# Interface changes in a minibinder against a lipoyl-binding domain

The target was a lipoyl-binding domain-containing protein from Bacillota.

Target sequence: MEKKLLMPKLRPEMEKAVLCAWLKEVGDEIKSGEPVYEIETDKVVTQVESSYDGVLKSKLYEEGDTVDVLLPVALVEEKQEAV

Starting binder sequence: SRRRRRRRRRRRRIRRAYRAVLHQVQRLQLRALRRIDASGLSDEEKERAKERVYEFFDPIYDALDAIEEALLAAA

Structure prediction before any mutation:
Amino acid sequence: MEKKLLMPKLRPEMEKAVLCAWLKEVGDEIKSGEPVYEIETDKVVTQVESSYDGVLKSKLYEEGDTVDVLLPVALVEEKQEAV
Amino acid sequence: SRRRRRRRRRRRRIRRAYRAVLHQVQRLQLRALRRIDASGLSDEEKERAKERVYEFFDPIYDALDAIEEALLAAA
């Protein structure tokens, strides 16, 4: 099942943040709670952790991109049992 | 001057401490938001839960900003 990791909104007036680093590559296995990318807000760089167990399916932005809050940043293929 | 150098050092320390605390607060908020996203709640329930998280953290960010400003003014 495909799941989205979003640009987080940390404050009510926050409109965007910079995607400053990817910590995973497409195809990497990801566990819930594991850092996937870093964002830069006004003064700090903070890691965004995956909400899901799975595989990083795609990166929707490049390092250095400014992304509006709540837009998808990464797609994760959530783990499902194979037949 | 020596006084100017000491003031710059104190301000740099204040900004560094502020950023360290801010980073930890952001991590806590992100984990709360992550748990909501990973939940089985409906989209509407998730939105309401996230609003509670924003209401909890927003005054914390305001307090951190105010403290940094006061410390820099006193430096």

All structures and effects on binding were predicted by computation, and none was measured.

1. H23R+L33F, both in helix 1 of the binder, made the modelled interaction stronger than that of the starting design. H23 had rested against target T46, whereas R23 lay against V44 on the same target strand. L33 had only grazed target K9 and L10, and F33 just reached K9. In binder helix 2, Y54 picked up packing against target R11 and P12. The contributions of the two changes could not be separated, and both were carried forward.

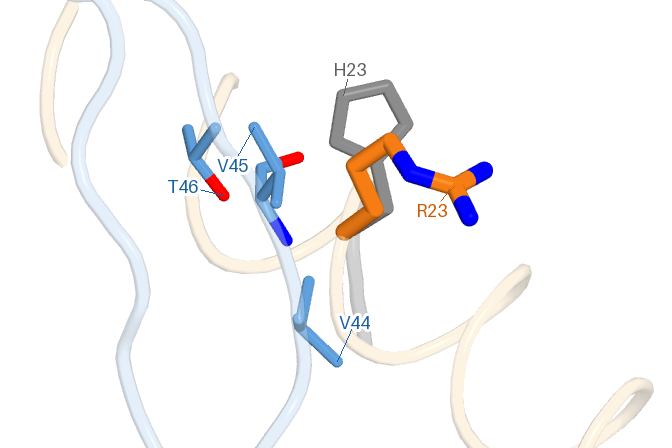
H23R beside target V44, V45 and T46, with the old side chain in gray, the new one in orange and target residues in blue. The close-ups each come from a single predicted structure, whose polar contacts are dashed; the text goes by what most predictions agree on, which may be fewer bonds.

2. F33A gave a large predicted loss against the best design so far. Binder F33 had made only marginal contact with target K9, and alanine made no lasting contact with the target. So small a contact did not explain the size of the loss. The ring may have helped to support the binder's helices or position its neighbours, which a methyl group could hardly do. F33 was retained.

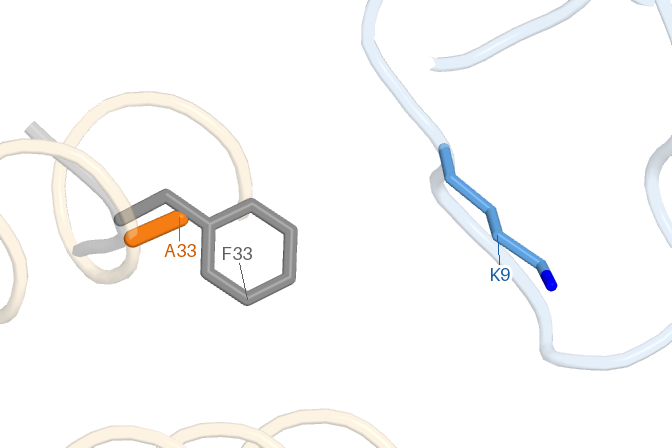
F33A shown with target K9.

3. With L30M+Y61F, the modelled interaction got weaker, and neither change was kept. Binder M30 packed against target P8 and L10 as leucine had, and binder F61 stayed against target R11 as tyrosine had. The visible difference lay elsewhere, in binder Y54 losing its packing on target L10. These conservative changes preserved their own partners but may have shifted the fit around the target loop.

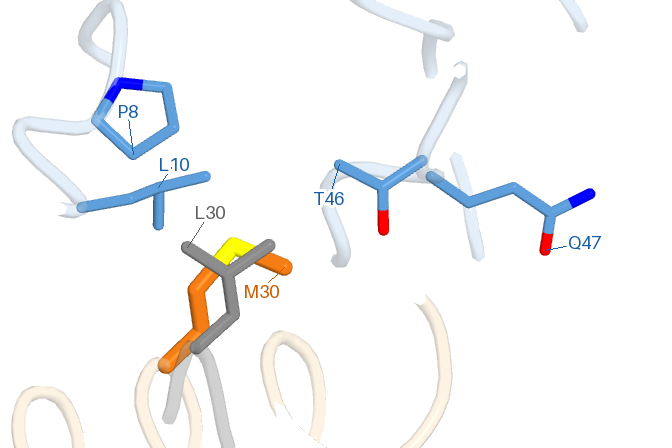
L30M among target P8, L10, T46 and Q47.

4. F33W+R34K produced a large predicted loss and was discarded. In the best design so far, binder F33 brushed target K9, while binder R34 formed a salt bridge with target E49 and packed against S51. The variant could not be placed reliably on the target, leaving its contacts unknown. Tryptophan may have been too bulky, or lysine, despite keeping the charge, may have lacked arginine's reach and hydrogen-bonding geometry.

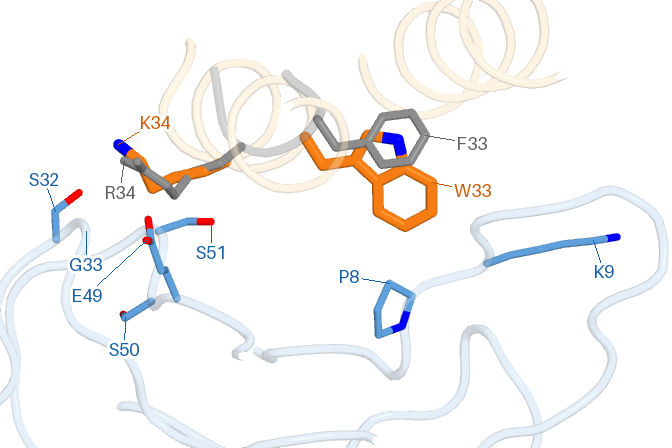
F33W+R34K with target P8, K9, E49 and S51 among the surrounding residues.

5. R31S left the modelled interaction essentially unchanged. Binder R31 had packed against target E49 and formed a salt bridge with it, whereas the short serine had no stable target partner. That bridge therefore seemed dispensable, perhaps because binder R34 also paired with the same glutamate. The best design so far kept R31.

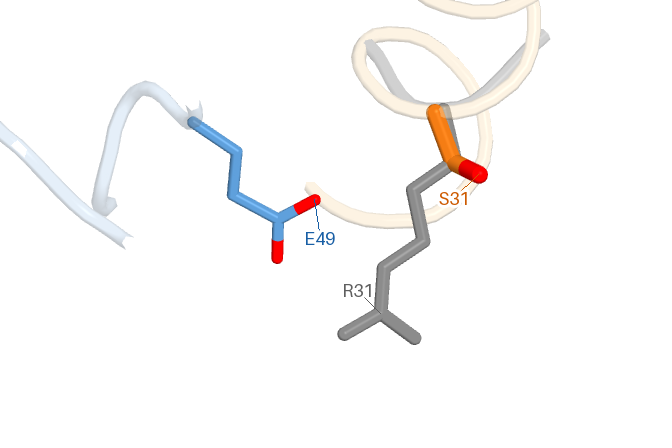
R31S shown with target E49.

6. R19Q+R31E led to a predicted loss and was set aside. Binder Q19 preserved the arginine's packing against target V44, but binder E31 lost both the packing and the salt bridge with target E49. Since serine had shed those contacts without penalty in variant 5, an acid near E49 was a plausible cause, although this pair alone could not exclude a contribution from R19Q.

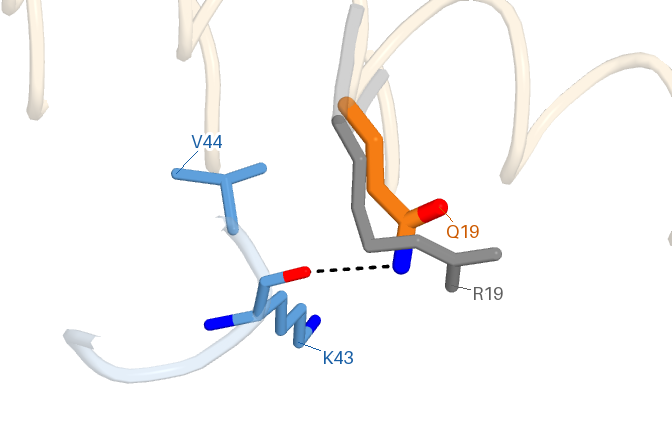
R19Q beside target K43 and V44.

7. Q29F+R31N made the modelled interaction much weaker and was not adopted. Binder Q29 had packed against target L10 and hydrogen-bonded to its backbone, while binder R31 had paired with target E49. No dependable binding arrangement emerged for the variant. Position 31 had already tolerated a small neutral residue, so suspicion fell mainly on Q29F, whose ring could not supply the amide's hydrogen bond.

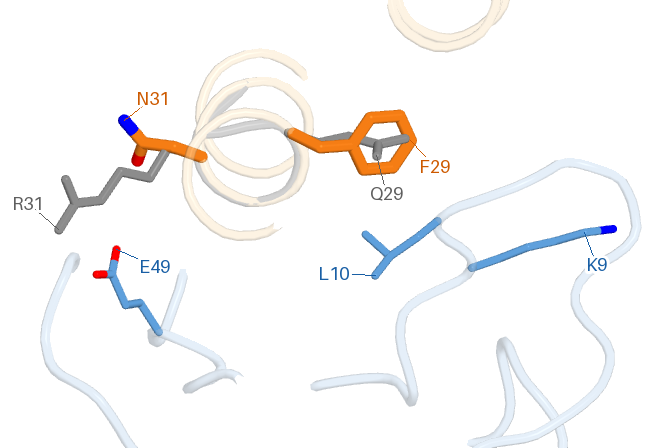
Q29F+R31N laid onto the earlier design's pose, with target K9, L10 and E49.

8. For Q29F+L30M, the result was a large predicted loss, and the best design so far stood. Binder Q29 had bonded to the backbone of target L10, with binder L30 covering target P8 and L10. The variant's position on the target was too uncertain to assign new contacts. Both variants containing Q29F had now fared very poorly, which suggested a need for the glutamine, though neither isolated it.

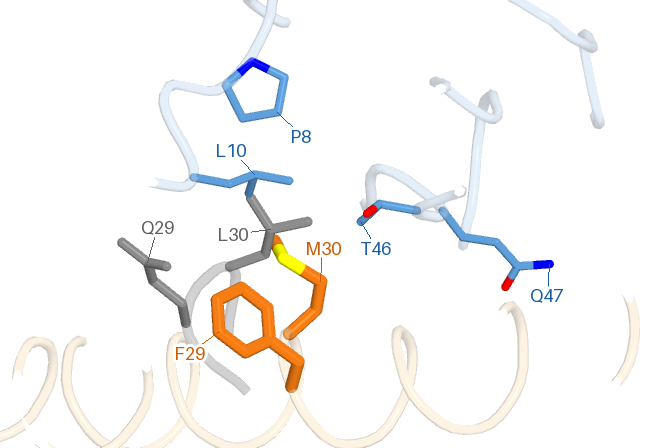
Q29F+L30M near target P8, L10, T46 and Q47.

9. Y61E weakened the modelled interaction and was dropped. The tyrosine in binder helix 2 had packed against target R11, and glutamate replaced that contact with a salt bridge. Binder D58 gained packing against R11 too, while binder R23 lost its contact with target V44. A broad ring against the arginine was apparently worth more than another charge pair, perhaps because the binder already had D58 and D62 nearby.

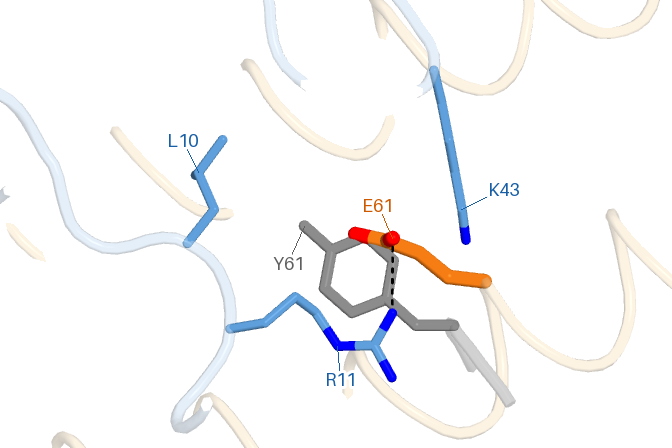
Y61E with target L10, R11 and K43.

10. R19Q on its own made no appreciable difference to predicted binding, and R19 stayed. Either side chain packed against target V44, suggesting that this contact relied on the aliphatic stretch they share and did not need the charge. The result also pointed to R31E as the likelier source of the loss in variant 6.

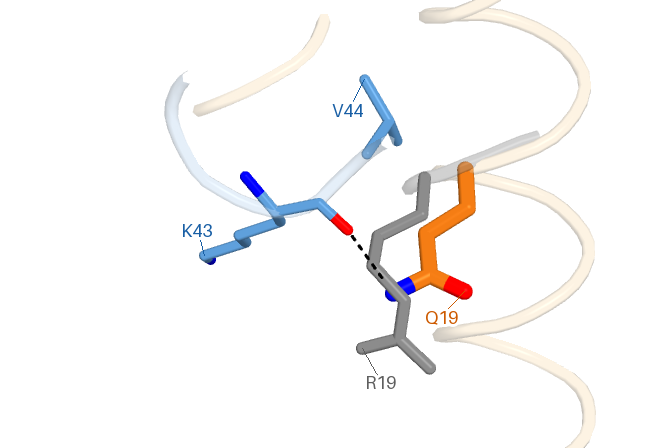
R19Q shown with target K43 and V44.

11. R19D+D58F brought a large predicted loss and was not kept. Binder R19 had lain against target V44, and binder D58 had been at the fringe of target R11 and P12. The variant had no trustworthy placement from which to read contacts. Aspartate offers little hydrocarbon to a valine, and phenylalanine removed a negative charge near target R11, so either change could have contributed.

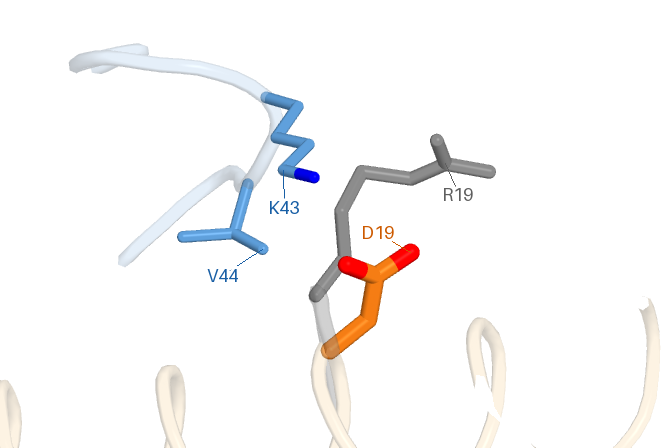
R19D next to target K43 and V44.

12. With Y61F alone, the modelled interaction became weaker, so tyrosine was retained. The ring still packed against target R11, but binder Y54 again lost its contact with target L10. Y61F could thus account for the loss in variant 3, leaving the effect of L30M unresolved. The hydroxyl seemed to matter, possibly by helping to seat helix 2, although no hydrogen bond from it to the target was seen.

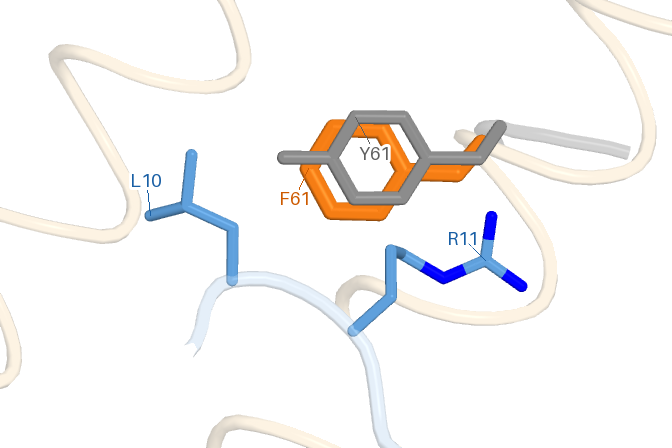
Y61F beside target L10 and R11.

13. L22Y+R34L resulted in a large predicted loss and was rejected. Binder Y22 kept the leucine's packing against target V44 and extended to K43. Binder L34 still met target S51 but could not form the arginine's salt bridge with E49. Losing that bridge was a plausible cause, consistent with variant 4, but a cost from the larger residue at position 22 could not be excluded.

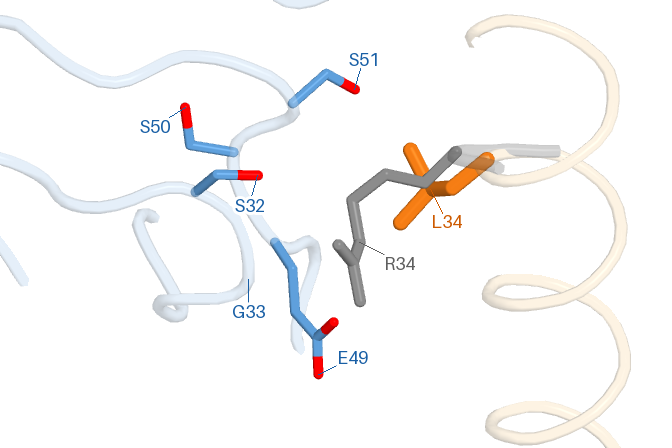
R34L among target S32, G33, E49, S50 and S51.

14. Under L22I+Q29L, the modelled interaction grew much weaker, and both changes were abandoned. Binder L22 had packed against target V44, and binder Q29 had engaged target L10 through packing and a backbone hydrogen bond. The variant's complex was too uncertain to interpret. Leucine is close to glutamine in size but cannot make that bond, again hinting that the amide mattered, although isoleucine at position 22 may also have fitted poorly.

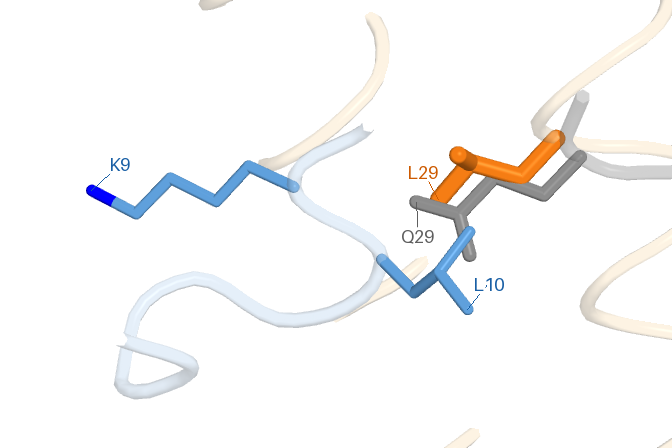
Q29L beside target K9 and L10.

15. Q26L caused a large predicted loss and was not carried forward. Binder Q26 had spanned two parts of the target, packing against loop residue L10 and hydrogen-bonding to T41 and T46. With leucine, no reliable bound arrangement was found. The loss could have reflected the missing hydrogen bonds, an unsuitable side-chain shape, or both.

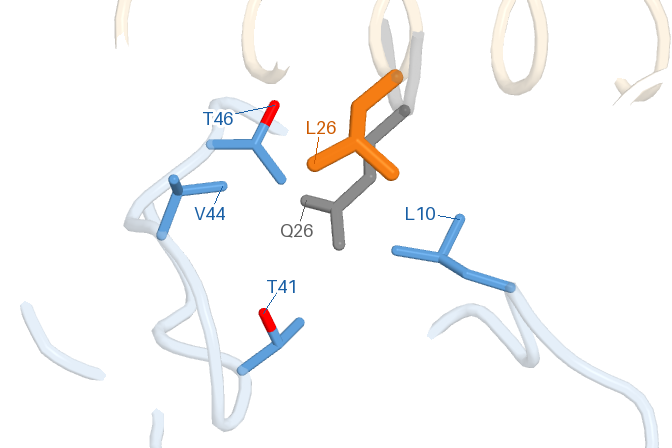
Q26L with target L10, T41, V44 and T46.

16. Q26I+R27I gave a predicted gain and became the best design so far. Binder I26 gave up the hydrogen bonds to target T41 and T46 and packed against L10 and T46. Binder position 27 only skimmed target T46, before and after. Those hydrogen bonds were therefore not indispensable. Isoleucine branches closer to the backbone than leucine and may have fitted this surface better, but R27I was never tested alone and could have contributed to the contrast with variant 15.

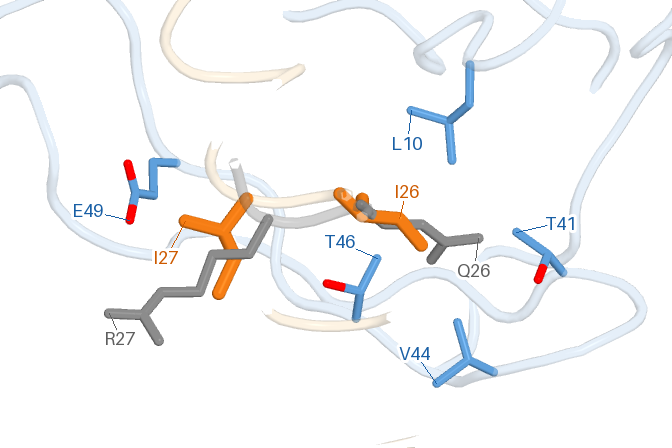
Q26I+R27I near target L10, T41, V44, T46 and E49.

17. D58E+D65N made the modelled interaction weaker and was set aside. In the best design so far, binder D58 formed a salt bridge with target R11 and packed against P12, while binder D65 paired with target K43. E58 held no persistent target contact, and N65 scarcely reached K43. Binder D62 also lost its bridge to target R11, and binder L22 its packing against target K43. Lengthening one acid and neutralising another appeared to unsettle the charge pairing along helix 2.

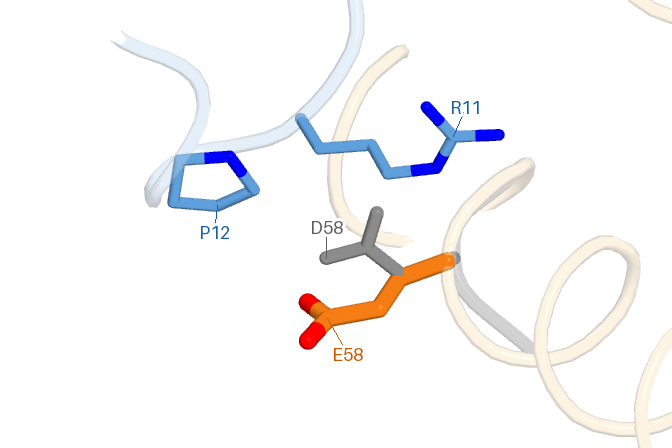
D58E beside target R11 and P12.

18. Y54V produced a large predicted gain and was carried forward. The binder tyrosine had hydrogen-bonded to the backbone of target K9 and packed along the loop from K9 to P12. Valine lost the contacts with K9 but kept those with L10, R11 and P12. Meanwhile, binder F33 gained packing against target P8 and K9, and binder R34 against target G33. The smaller side chain probably let helix 1 settle closer to the target, outweighing the lost hydrogen bond.

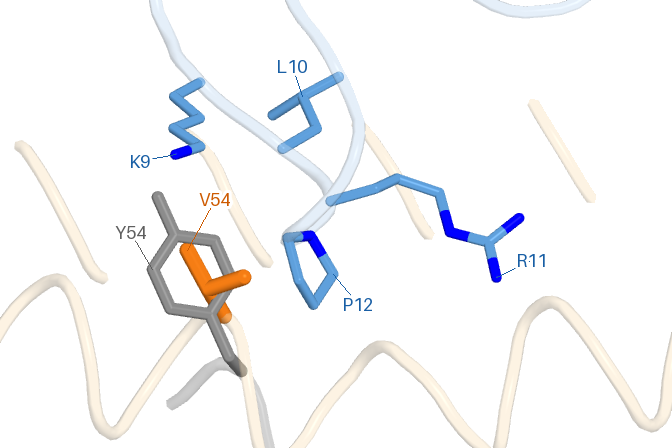
Y54V with target K9, L10, R11 and P12.

19. V54N+D58F led to a predicted loss, and neither change was kept. Binder N54 did not maintain the valine's packing against target L10, R11 and P12. Binder F58 lay against R11 and P12 but lacked the aspartate's salt bridge. Binder F33 also came away from target P8 and K9, and binder D62 lost its bridge to target R11. New contacts from binder R23, R34 and D65, to target V44, S50 and R11 respectively, apparently did not compensate. Either change could have loosened the fit around the loop.

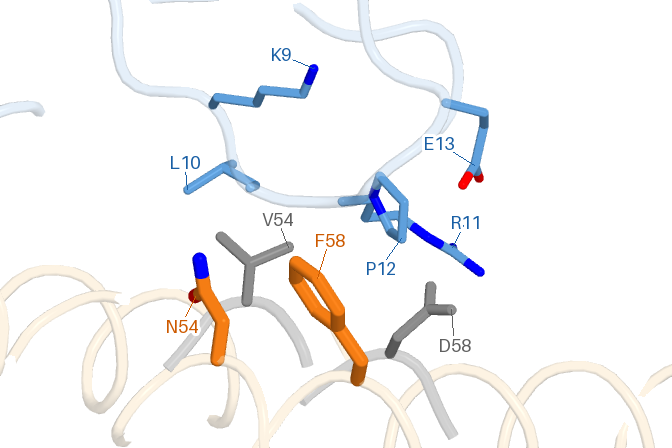
V54N+D58F alongside target K9, L10, R11, P12 and E13.

The best design overall was variant 18, which carried H23R+Q26I+R27I+L33F+Y54V. Its modelled interaction was much stronger than that of the starting design, and its interface was predicted with confidence.

Final binder sequence: SRRRRRRRRRRRRIRRAYRAVLRQVIILQLRAFRRIDASGLSDEEKERAKERVVEFFDPIYDALDAIEEALLAAA

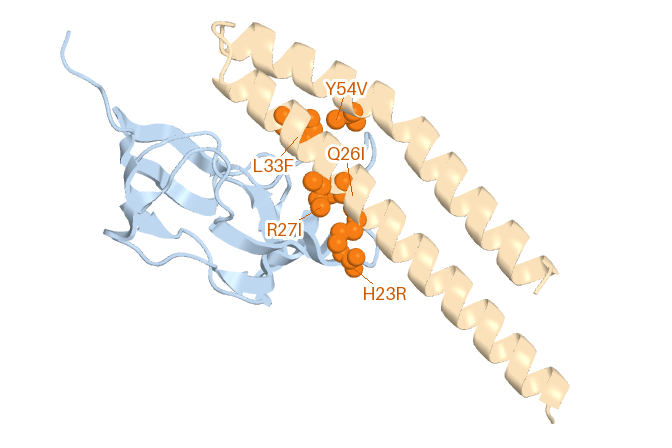
The whole final complex, with the target in pale blue, the binder in pale orange and side chains that differ from the start as orange spheres.

For this target, the predictions favored close nonpolar packing around the loop from P8 to P12, supplied by binder I26, L30, F33 and V54. The clearest single-change evidence supported compact valine over tyrosine at binder position 54 and phenylalanine over alanine at 33. At position 26, between target L10 and T46, isoleucine was favored together with I27, whereas leucine alone was strongly disfavored. Binder Y61, lying against target R11, did better than either phenylalanine or glutamate.

Around that patch, the predictions favored keeping particular polar partners: binder Q29 at the backbone of target L10, binder R34 at target E49, and binder D58 and D62 at target R11. The evidence for Q29, R34 and D58 came from paired changes, and D62 was never varied. The binder's edges were more tolerant, accepting glutamine at 19 against target V44 and serine at 31 near target E49. The designs to avoid, by these predictions, were those that put an acid at 31, replaced Q29, R34 or D58 with a hydrophobic residue, or gave up nonpolar contact with the target loop at position 54.